# Fitting a nanobody to an acidic strand surface of YhfA

The site on protein YhfA, from Chloroflexota, posed a problem of mixed chemistry: glutamates lay among valines, an isoleucine and a threonine on β-strands and adjoining loops. A binder had to cover the nonpolar side chains without stranding carboxylates away from water.

Target sequence: MSEHIKSAHLVWEGKGLAFRAIGGSGYQIRFDNPPGPGSASPMELVAFASAGCTASDVISILQKKQQQVVEFEVNVLGIRAAEHPQVFTEIDLEFVFTGHQIDPKAVERSIELSLTKYCSVNLMLEKAVKIKHRYRIIEVEAV

Starting nanobody sequence: DVQLVESGGGLVQPGGSLRLSCAASESLFSALAWAWYRQGPGEQRELVAVITADGTTRYADSVKGRFTISRDNAKNMVYLLMSNLRPEDTAVYYCNRINREPWGQGTQVTVSS

Co-folded model of the target and the binder:
């Protein structure tokens, strides 16, 4: 598979709105409307992609800065327009870091670098969607 | 939202043992770190033990060698095996995602002669 090409193959299940899909990496997912525990909607996948892309950059940068991160999560809210076709108008990313003496400036720098330079997904999305972010740090007591 | 149910507490004599259990209704359970905290009367809640997603454990000095934290990712359960209990271990014990809302009701452990 070429390094510059991403691919996917979707097959309709023959009933309703459900599709089985496989990406070029071999990863499999099911689409449906409405989504459920075993399936996603396309808009959920956009939210996943926004959060996942930046999260990968952020944790990579923090590891290089030798930050003691015990746990890292990203909460994402996509705000849809009220009118059809109800596109995302905003994506709000909340980065939550748990660890030992994590430096807020390192966190801020890692998020900035991702959103302005490295995150291909959010750099693509920001042309149509307002990307907002915030973070919080939870200190793990010395044990 | 996550719901946490602690159980297994009780009254025990010094030197005794108890096994605490925590059922967590968290869909991403296996990817998260889990912890036990305790709170004695009039005290602040304190961290007792941590188990990370990869199984690494850490313990407060006051319980080192006596308590064992473990997890069962298939059942979404966290455990605390407490051995050689002392009166100062008397507290309400809570499991948690490292100092995050929500907290469960906890389970009371009382160690007295």
């Amino acid at each position: 598979m070429s390094e510059h090409i991403k691919s996917a193959h979707l097959v309709w299940e023959g009933k309703g709105l459900a599709f089985r899909a496989i990406g070029g990496s071999g990863y499999q997912i099911r689409f449906d409307n409405p989504p459920g525990p075993g399936s996603a909607s396309p808009m959920e996948l956009v939210a996943f992609a926004s959060a996942g892309c930046t999260a990968s950059d952020v944790i990579s940068i923090l590891q290089k800065k030798q930050q003691q991160v015990v746990e890292f999560e990203v909460n994402v809210l996509g705000i849809r327009a009220a009118e059809h076709p109800q596109v995302f108008t905003e994506i709000d990313l909340e980065f939550v870091f748990t660890g030992h003496q994590i430096d807020p400036k390192a966190v801020e720098r890692s998020i900035e670098l991702s959103l302005t330079k490295y995150c291909s997904v959010n750099l693509m999305l920001e042309k149509a969607v307002k990307i907002k972010h915030r973070y919080r740090i939870i200190e793990v007591e010395a044990v | 939202d996550v719901q946490l149910v602690e159980s297994g507490g009780g009254l025990v004599q010094p030197g005794g043992s108890l096994r605490l259990s925590c059922a967590a209704s968290e869909s991403l359970f296996s990817a998260l770190a889990w912890a036990w905290y305790r709170q004695g009367p009039g005290e602040q809640r304190e961290l007792v033990a941590v188990i990370t997603a990869d199984g690494t454990t850490r313990y407060a000095d006051s319980v080192k060698g006596r308590f064992t934290i473990s997890r069962d990712n298939a059942k979404n359960m966290v455990y605390l095996l407490m051995s050689n209990l002392r009166p100062e271990d008397t507290a309400v014990y809570y499991c948690n995602r490292i100092n995050r809302e929500p907290w469960g009701q906890g389970t009371q452990v009382t160690v007295s002669s």

All structures and outcomes here were computed, so a prediction, not an assay, decided each comparison. Numbering is sequential along each chain, with no antibody scheme. The starting nanobody was the first running best.

## p.Ala33Ser

The binder's Ala33, in CDR1, hydrogen-bonded through its backbone to target Glu71. The predicted effect of p.Ala33Ser on binding was neutral, and it was not kept. Serine only grazed target Val70 and Glu71, so its hydroxyl apparently added nothing useful.

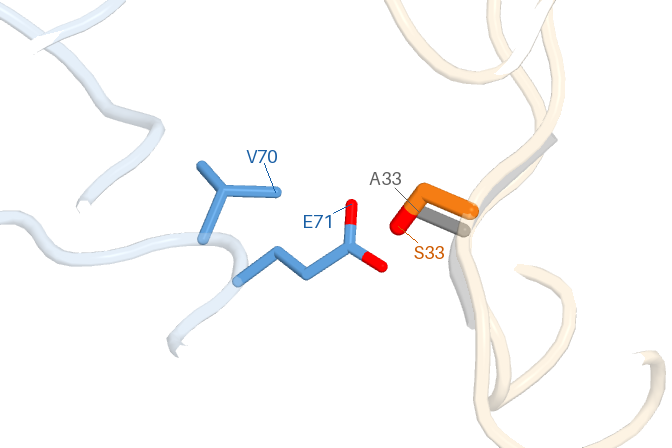
The p.Ala33Ser site beside target Val70 and Glu71, with the old side chain gray, the new one orange and target residues blue. These views use one predicted model apiece and draw its polar contacts as dashes; the text counts only contacts that most of the models share.

## p.Ala31His

Also in CDR1, Ala31 just brushed target Glu71. In the model, p.Ala31His disfavored binding. The complex could not be placed confidently, and so faint an original contact did not explain the loss.

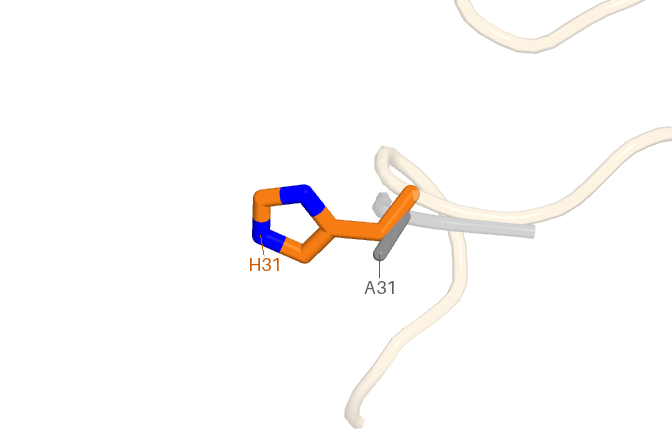
The p.Ala31His site, with no target residue near enough to draw.

## p.Arg97Ser

The binder's Arg97, in CDR3, formed salt bridges with target Glu71 and Glu73. Carrying p.Arg97Ser, the nanobody was predicted to bind worse than the running best. No reliable pose emerged, probably because serine had neither the charge nor the reach to pair with those carboxylates.

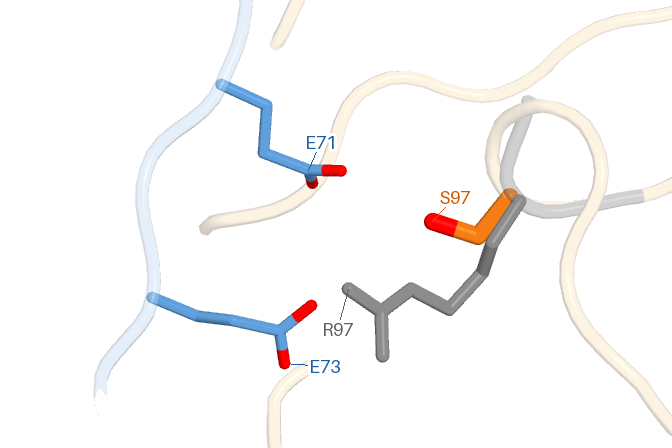
The p.Arg97Ser variant laid onto the earlier pose, with target Glu71 and Glu73.

## p.Arg100Asn

Arg100 in CDR3 bridged the same glutamates, hydrogen-bonded to target Thr98 and rested against target Ile138. The p.Arg100Asn substitution left a weaker predicted binder, with an uncertain placement. Asparagine could still donate hydrogen bonds, but was presumably too short and, being neutral, no match for the acids.

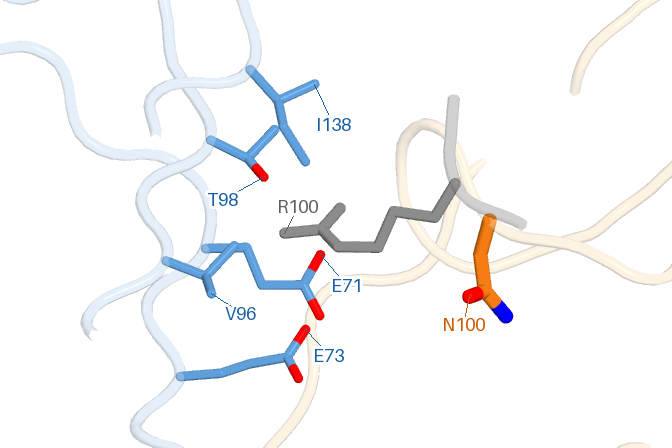
The p.Arg100Asn site with target Glu71, Glu73, Val96, Thr98 and Ile138.

## p.Arg97Lys

Lysine preserved the positive charge with which the binder's Arg97 engaged target Glu71 and Glu73. According to the model, p.Arg97Lys decreased binding, and the pose was unresolved. Charge alone seemed insufficient: arginine's broad guanidinium can share hydrogen bonds between carboxylates more readily than lysine's single amine.

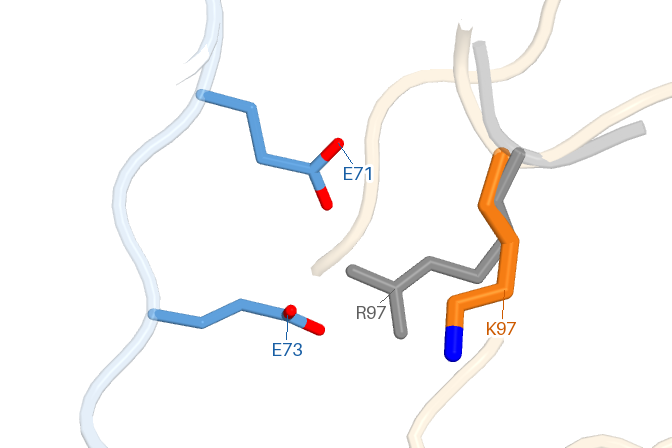
The p.Arg97Lys site with target Glu71 and Glu73.

## p.Arg100Trp

Tryptophan offered a large ring where the binder's Arg100 met the glutamates, Thr98 and Ile138 of the target. Incorporating p.Arg100Trp reduced predicted affinity. No trustworthy complex resulted, suggesting that nonpolar bulk could not replace the salt bridges.

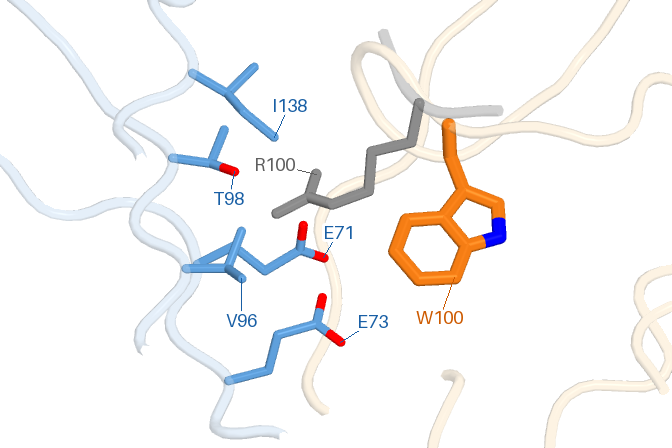
The p.Arg100Trp site with target Glu71, Glu73, Val96, Thr98 and Ile138.

## p.Arg100Ser

Serine put a small hydroxyl in place of Arg100, which reached target Glu71, Glu73, Thr98 and Ile138. The computed effect of p.Arg100Ser on binding was negative. The docking was uncertain, plausibly because both ion pairing and packing had been removed.

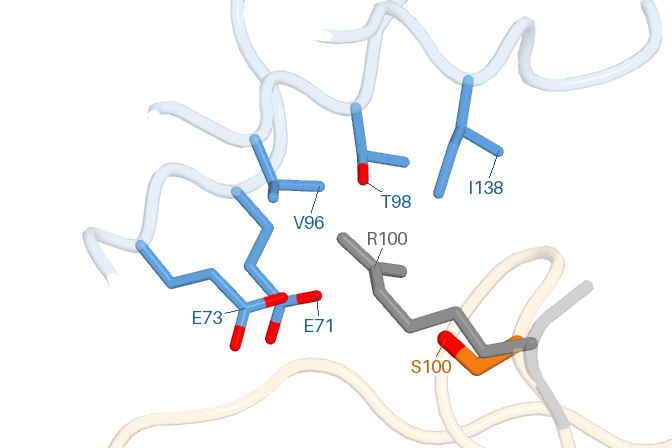
The p.Arg100Ser variant laid onto the earlier pose, with target Glu71, Glu73, Val96, Thr98 and Ile138.

## p.Arg97Leu

Leucine replaced the binder's Arg97, partner to target Glu71 and Glu73, with pure hydrocarbon. This substitution was predicted to disfavor binding and gave no dependable pose. Taken with serine and lysine, it pointed to a need for the guanidinium itself.

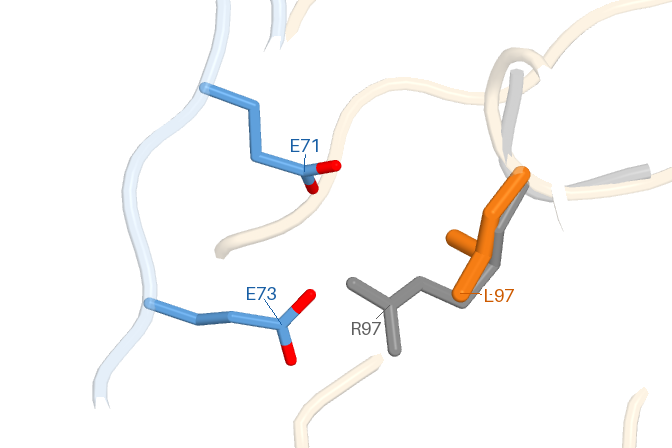
The p.Arg97Leu variant laid onto the earlier pose, with target Glu71 and Glu73.

## p.Ile98Leu

Between the CDR3 arginines, Ile98 lay against target Thr98. With p.Ile98Leu, the nanobody was expected to bind worse than the running best, and its position became uncertain. Since the two residues are isomers, shape probably mattered: isoleucine's β-branch may have fitted the surface or steadied the loop.

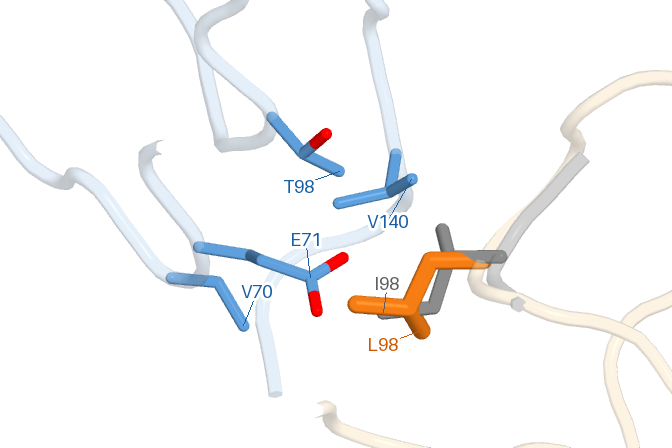
The p.Ile98Leu site with target Val70, Glu71, Thr98 and Val140.

## p.Arg100Phe

Phenylalanine brought a nonpolar ring to where the binder's Arg100 paired with the glutamates and touched target Thr98 and Ile138. It made the nanobody a poorer binder in the prediction, without a settled pose. The ring might have suited Ile138, but offered the carboxylates no countercharge.

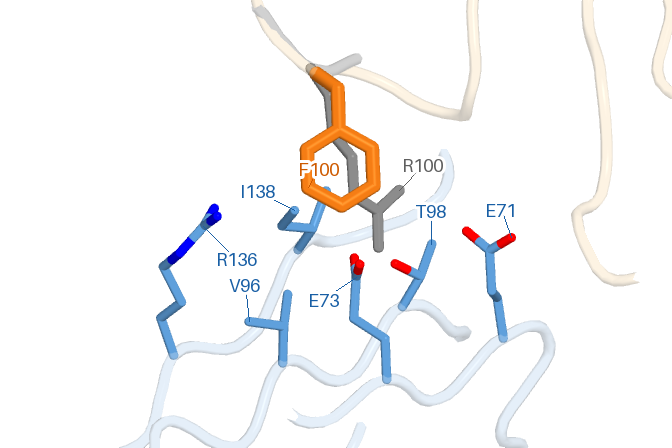
The p.Arg100Phe variant laid onto the earlier pose, with target Glu71, Glu73, Val96, Thr98, Arg136 and Ile138.

## p.Arg100Thr

Threonine supplied a hydroxyl and a methyl at Arg100, whose contacts with the target were both polar and nonpolar. The model indicated that p.Arg100Thr decreased binding, and no convincing arrangement emerged. Every replacement here had removed the charge, making the lost salt bridges the likeliest common cause.

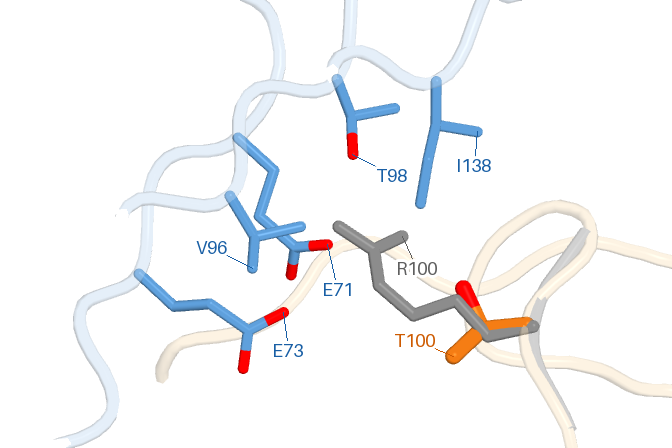
The p.Arg100Thr variant laid onto the earlier pose, with target Glu71, Glu73, Val96, Thr98 and Ile138.

## p.Ala31Asn

Asparagine added an amide at the binder's Ala31, on the fringe of target Glu71. Introducing p.Ala31Asn lowered predicted affinity and left the pose in doubt. Histidine and asparagine may both have disturbed CDR1, though the contacts gave no explanation.

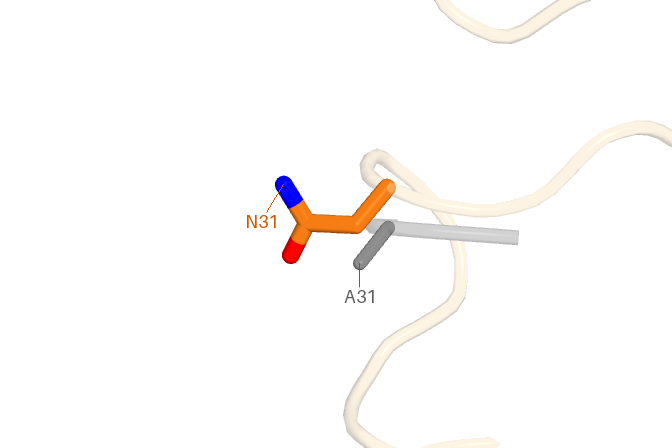
The p.Ala31Asn site, with no target residue near enough to draw.

## p.Asn99Lys

Asn99 in CDR3 made only glancing contact with target Ile138. The predicted effect of p.Asn99Lys on binding was positive, and this design became the running best. Lysine lay against Ile138 and hydrogen-bonded to the backbone of target Glu139. Its length probably allowed both, and its charge suited the acidic surroundings.

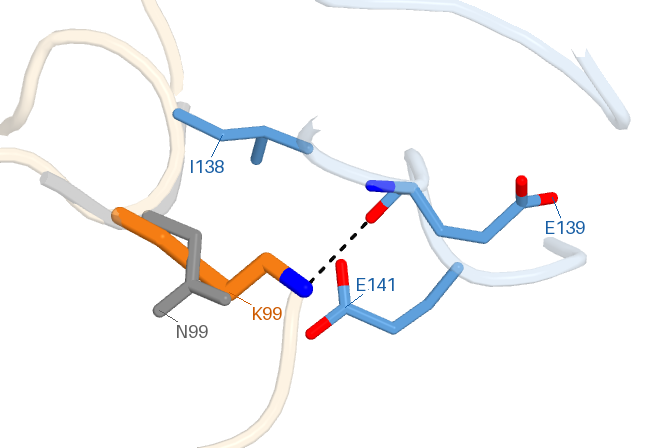
The p.Asn99Lys site with target Ile138, Glu139 and Glu141.

## p.Val50Tyr

In the Lys99 design, Val50 of CDR2 had no persistent contact with the target. In the model, p.Val50Tyr strongly favored binding, and it was carried forward. Tyrosine nestled against target Val70, His100 and Val140 and hydrogen-bonded to that histidine. It apparently filled a largely nonpolar patch beyond valine's reach while supplying a polar partner.

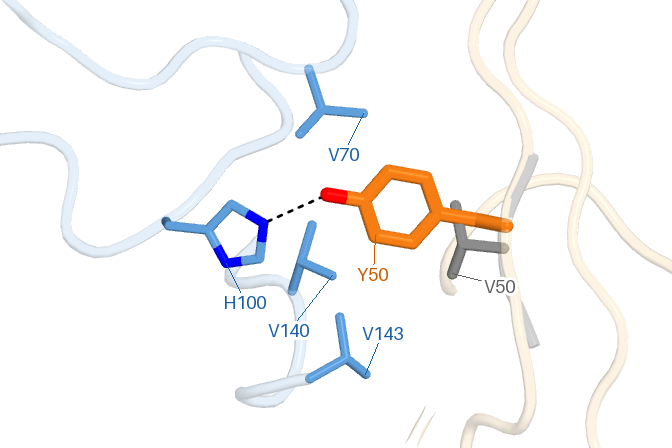
The p.Val50Tyr site with target Val70, His100, Val140 and Val143.

## p.Lys99Asn

With Tyr50 present, this reversion replaced the lysine that engaged target Ile138 and the Glu139 backbone. Carrying p.Lys99Asn, the nanobody was predicted to bind worse than the running best, so lysine stayed. Asparagine again merely skimmed Ile138, suggesting that lysine's contacts still counted alongside the tyrosine.

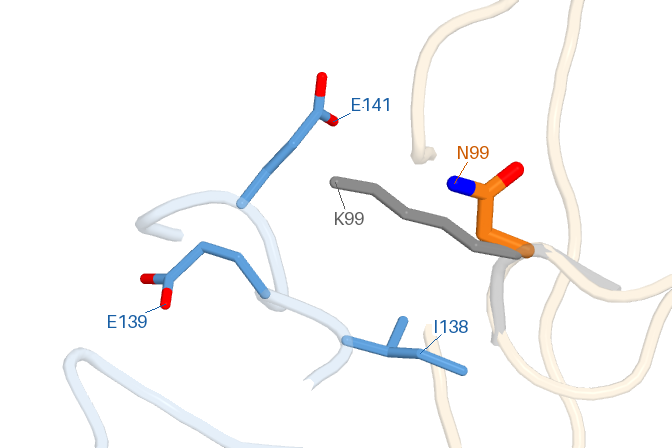
The p.Lys99Asn site with target Ile138, Glu139 and Glu141.

## p.Arg58Met

Arg58 in CDR2 had originally hydrogen-bonded to target His100 and packed against Val143, but by now only grazed the valine. The p.Arg58Met substitution left a stronger predicted binder, which became the running best. Methionine made no lasting target contact, so the interface did not explain the gain. Shedding an unpaired charge may have helped.

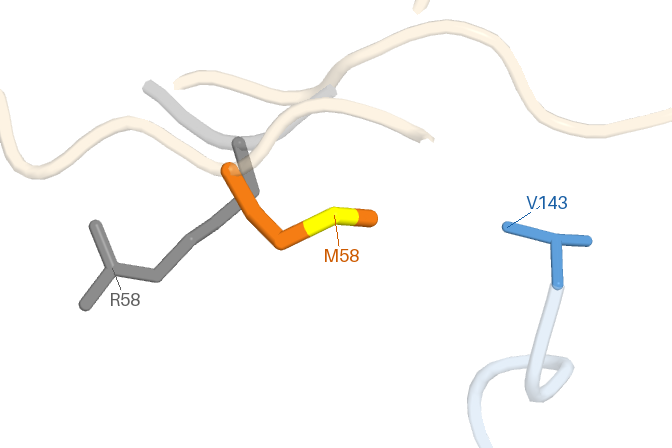
The p.Arg58Met site with target Val143.

## p.Tyr50Met

Flexible methionine replaced the binder's Tyr50, which covered target Val70, His100 and Val140 and hydrogen-bonded to the histidine. According to the model, p.Tyr50Met sharply decreased binding. Met50 retained only Val70, and although the binder's Met58 now touched target His100, its Ala33 stopped packing against Glu71. Hydrophobicity alone seemed inadequate.

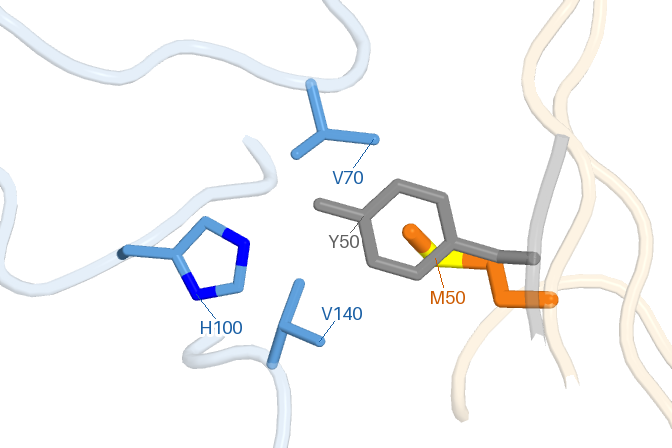
The p.Tyr50Met site with target Val70, His100 and Val140.

## p.Tyr50Trp

Tryptophan kept an aromatic ring where Tyr50 met target Val70, His100 and Val140. Incorporating p.Tyr50Trp greatly reduced predicted affinity. It too reached only Val70, and the binder's Ala33 again lost its packing on target Glu71. The patch appeared to suit tyrosine's particular shape and hydroxyl, which valine, methionine and tryptophan all lacked.

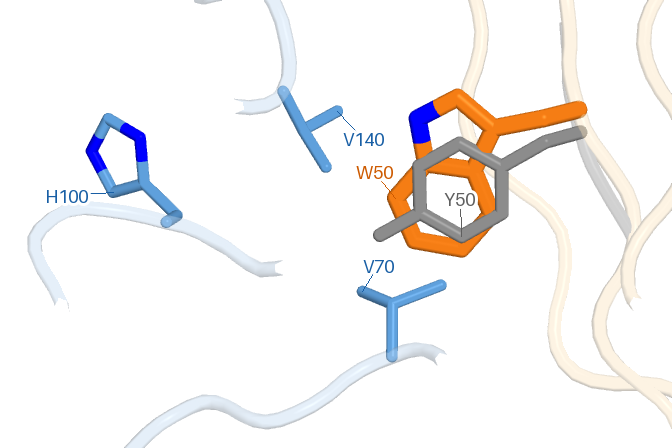
The p.Tyr50Trp site with target Val70, His100 and Val140.

## The resulting design

The best design overall carried p.Val50Tyr/p.Arg58Met/p.Asn99Lys. It had a confidently modelled interface and was predicted to bind far better than the starting nanobody.

Final sequence: DVQLVESGGGLVQPGGSLRLSCAASESLFSALAWAWYRQGPGEQRELVAYITADGTTMYADSVKGRFTISRDNAKNMVYLLMSNLRPEDTAVYYCNRIKREPWGQGTQVTVSS

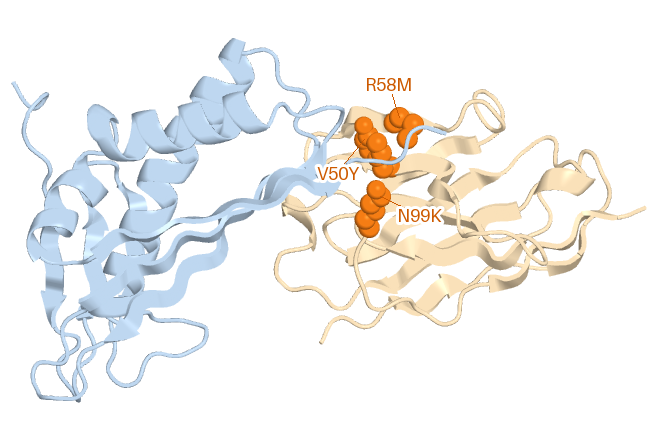
The whole final complex, with the target pale blue, the binder pale orange and side chains that differ from the start as orange spheres.

## What this target wants from a binder

The predictions favored arginines at binder positions 97 and 100, both paired with target Glu71 and Glu73. Between them, they favored β-branched Ile98, against target Thr98 and Val140, and long, basic Lys99, along target Ile138 and Glu141 and bonded to the Glu139 backbone. The largest computed gain came from Tyr50, spanning target Val70, His100 and Val140 with a hydrogen bond to the histidine.

At the margins, the models preferred methionine to arginine at binder position 58, accepted alanine or serine at 33, and favored keeping 31 small. They argued against neutralizing either CDR3 arginine and against seemingly conservative swaps: lysine at 97, leucine at 98 or tryptophan at 50.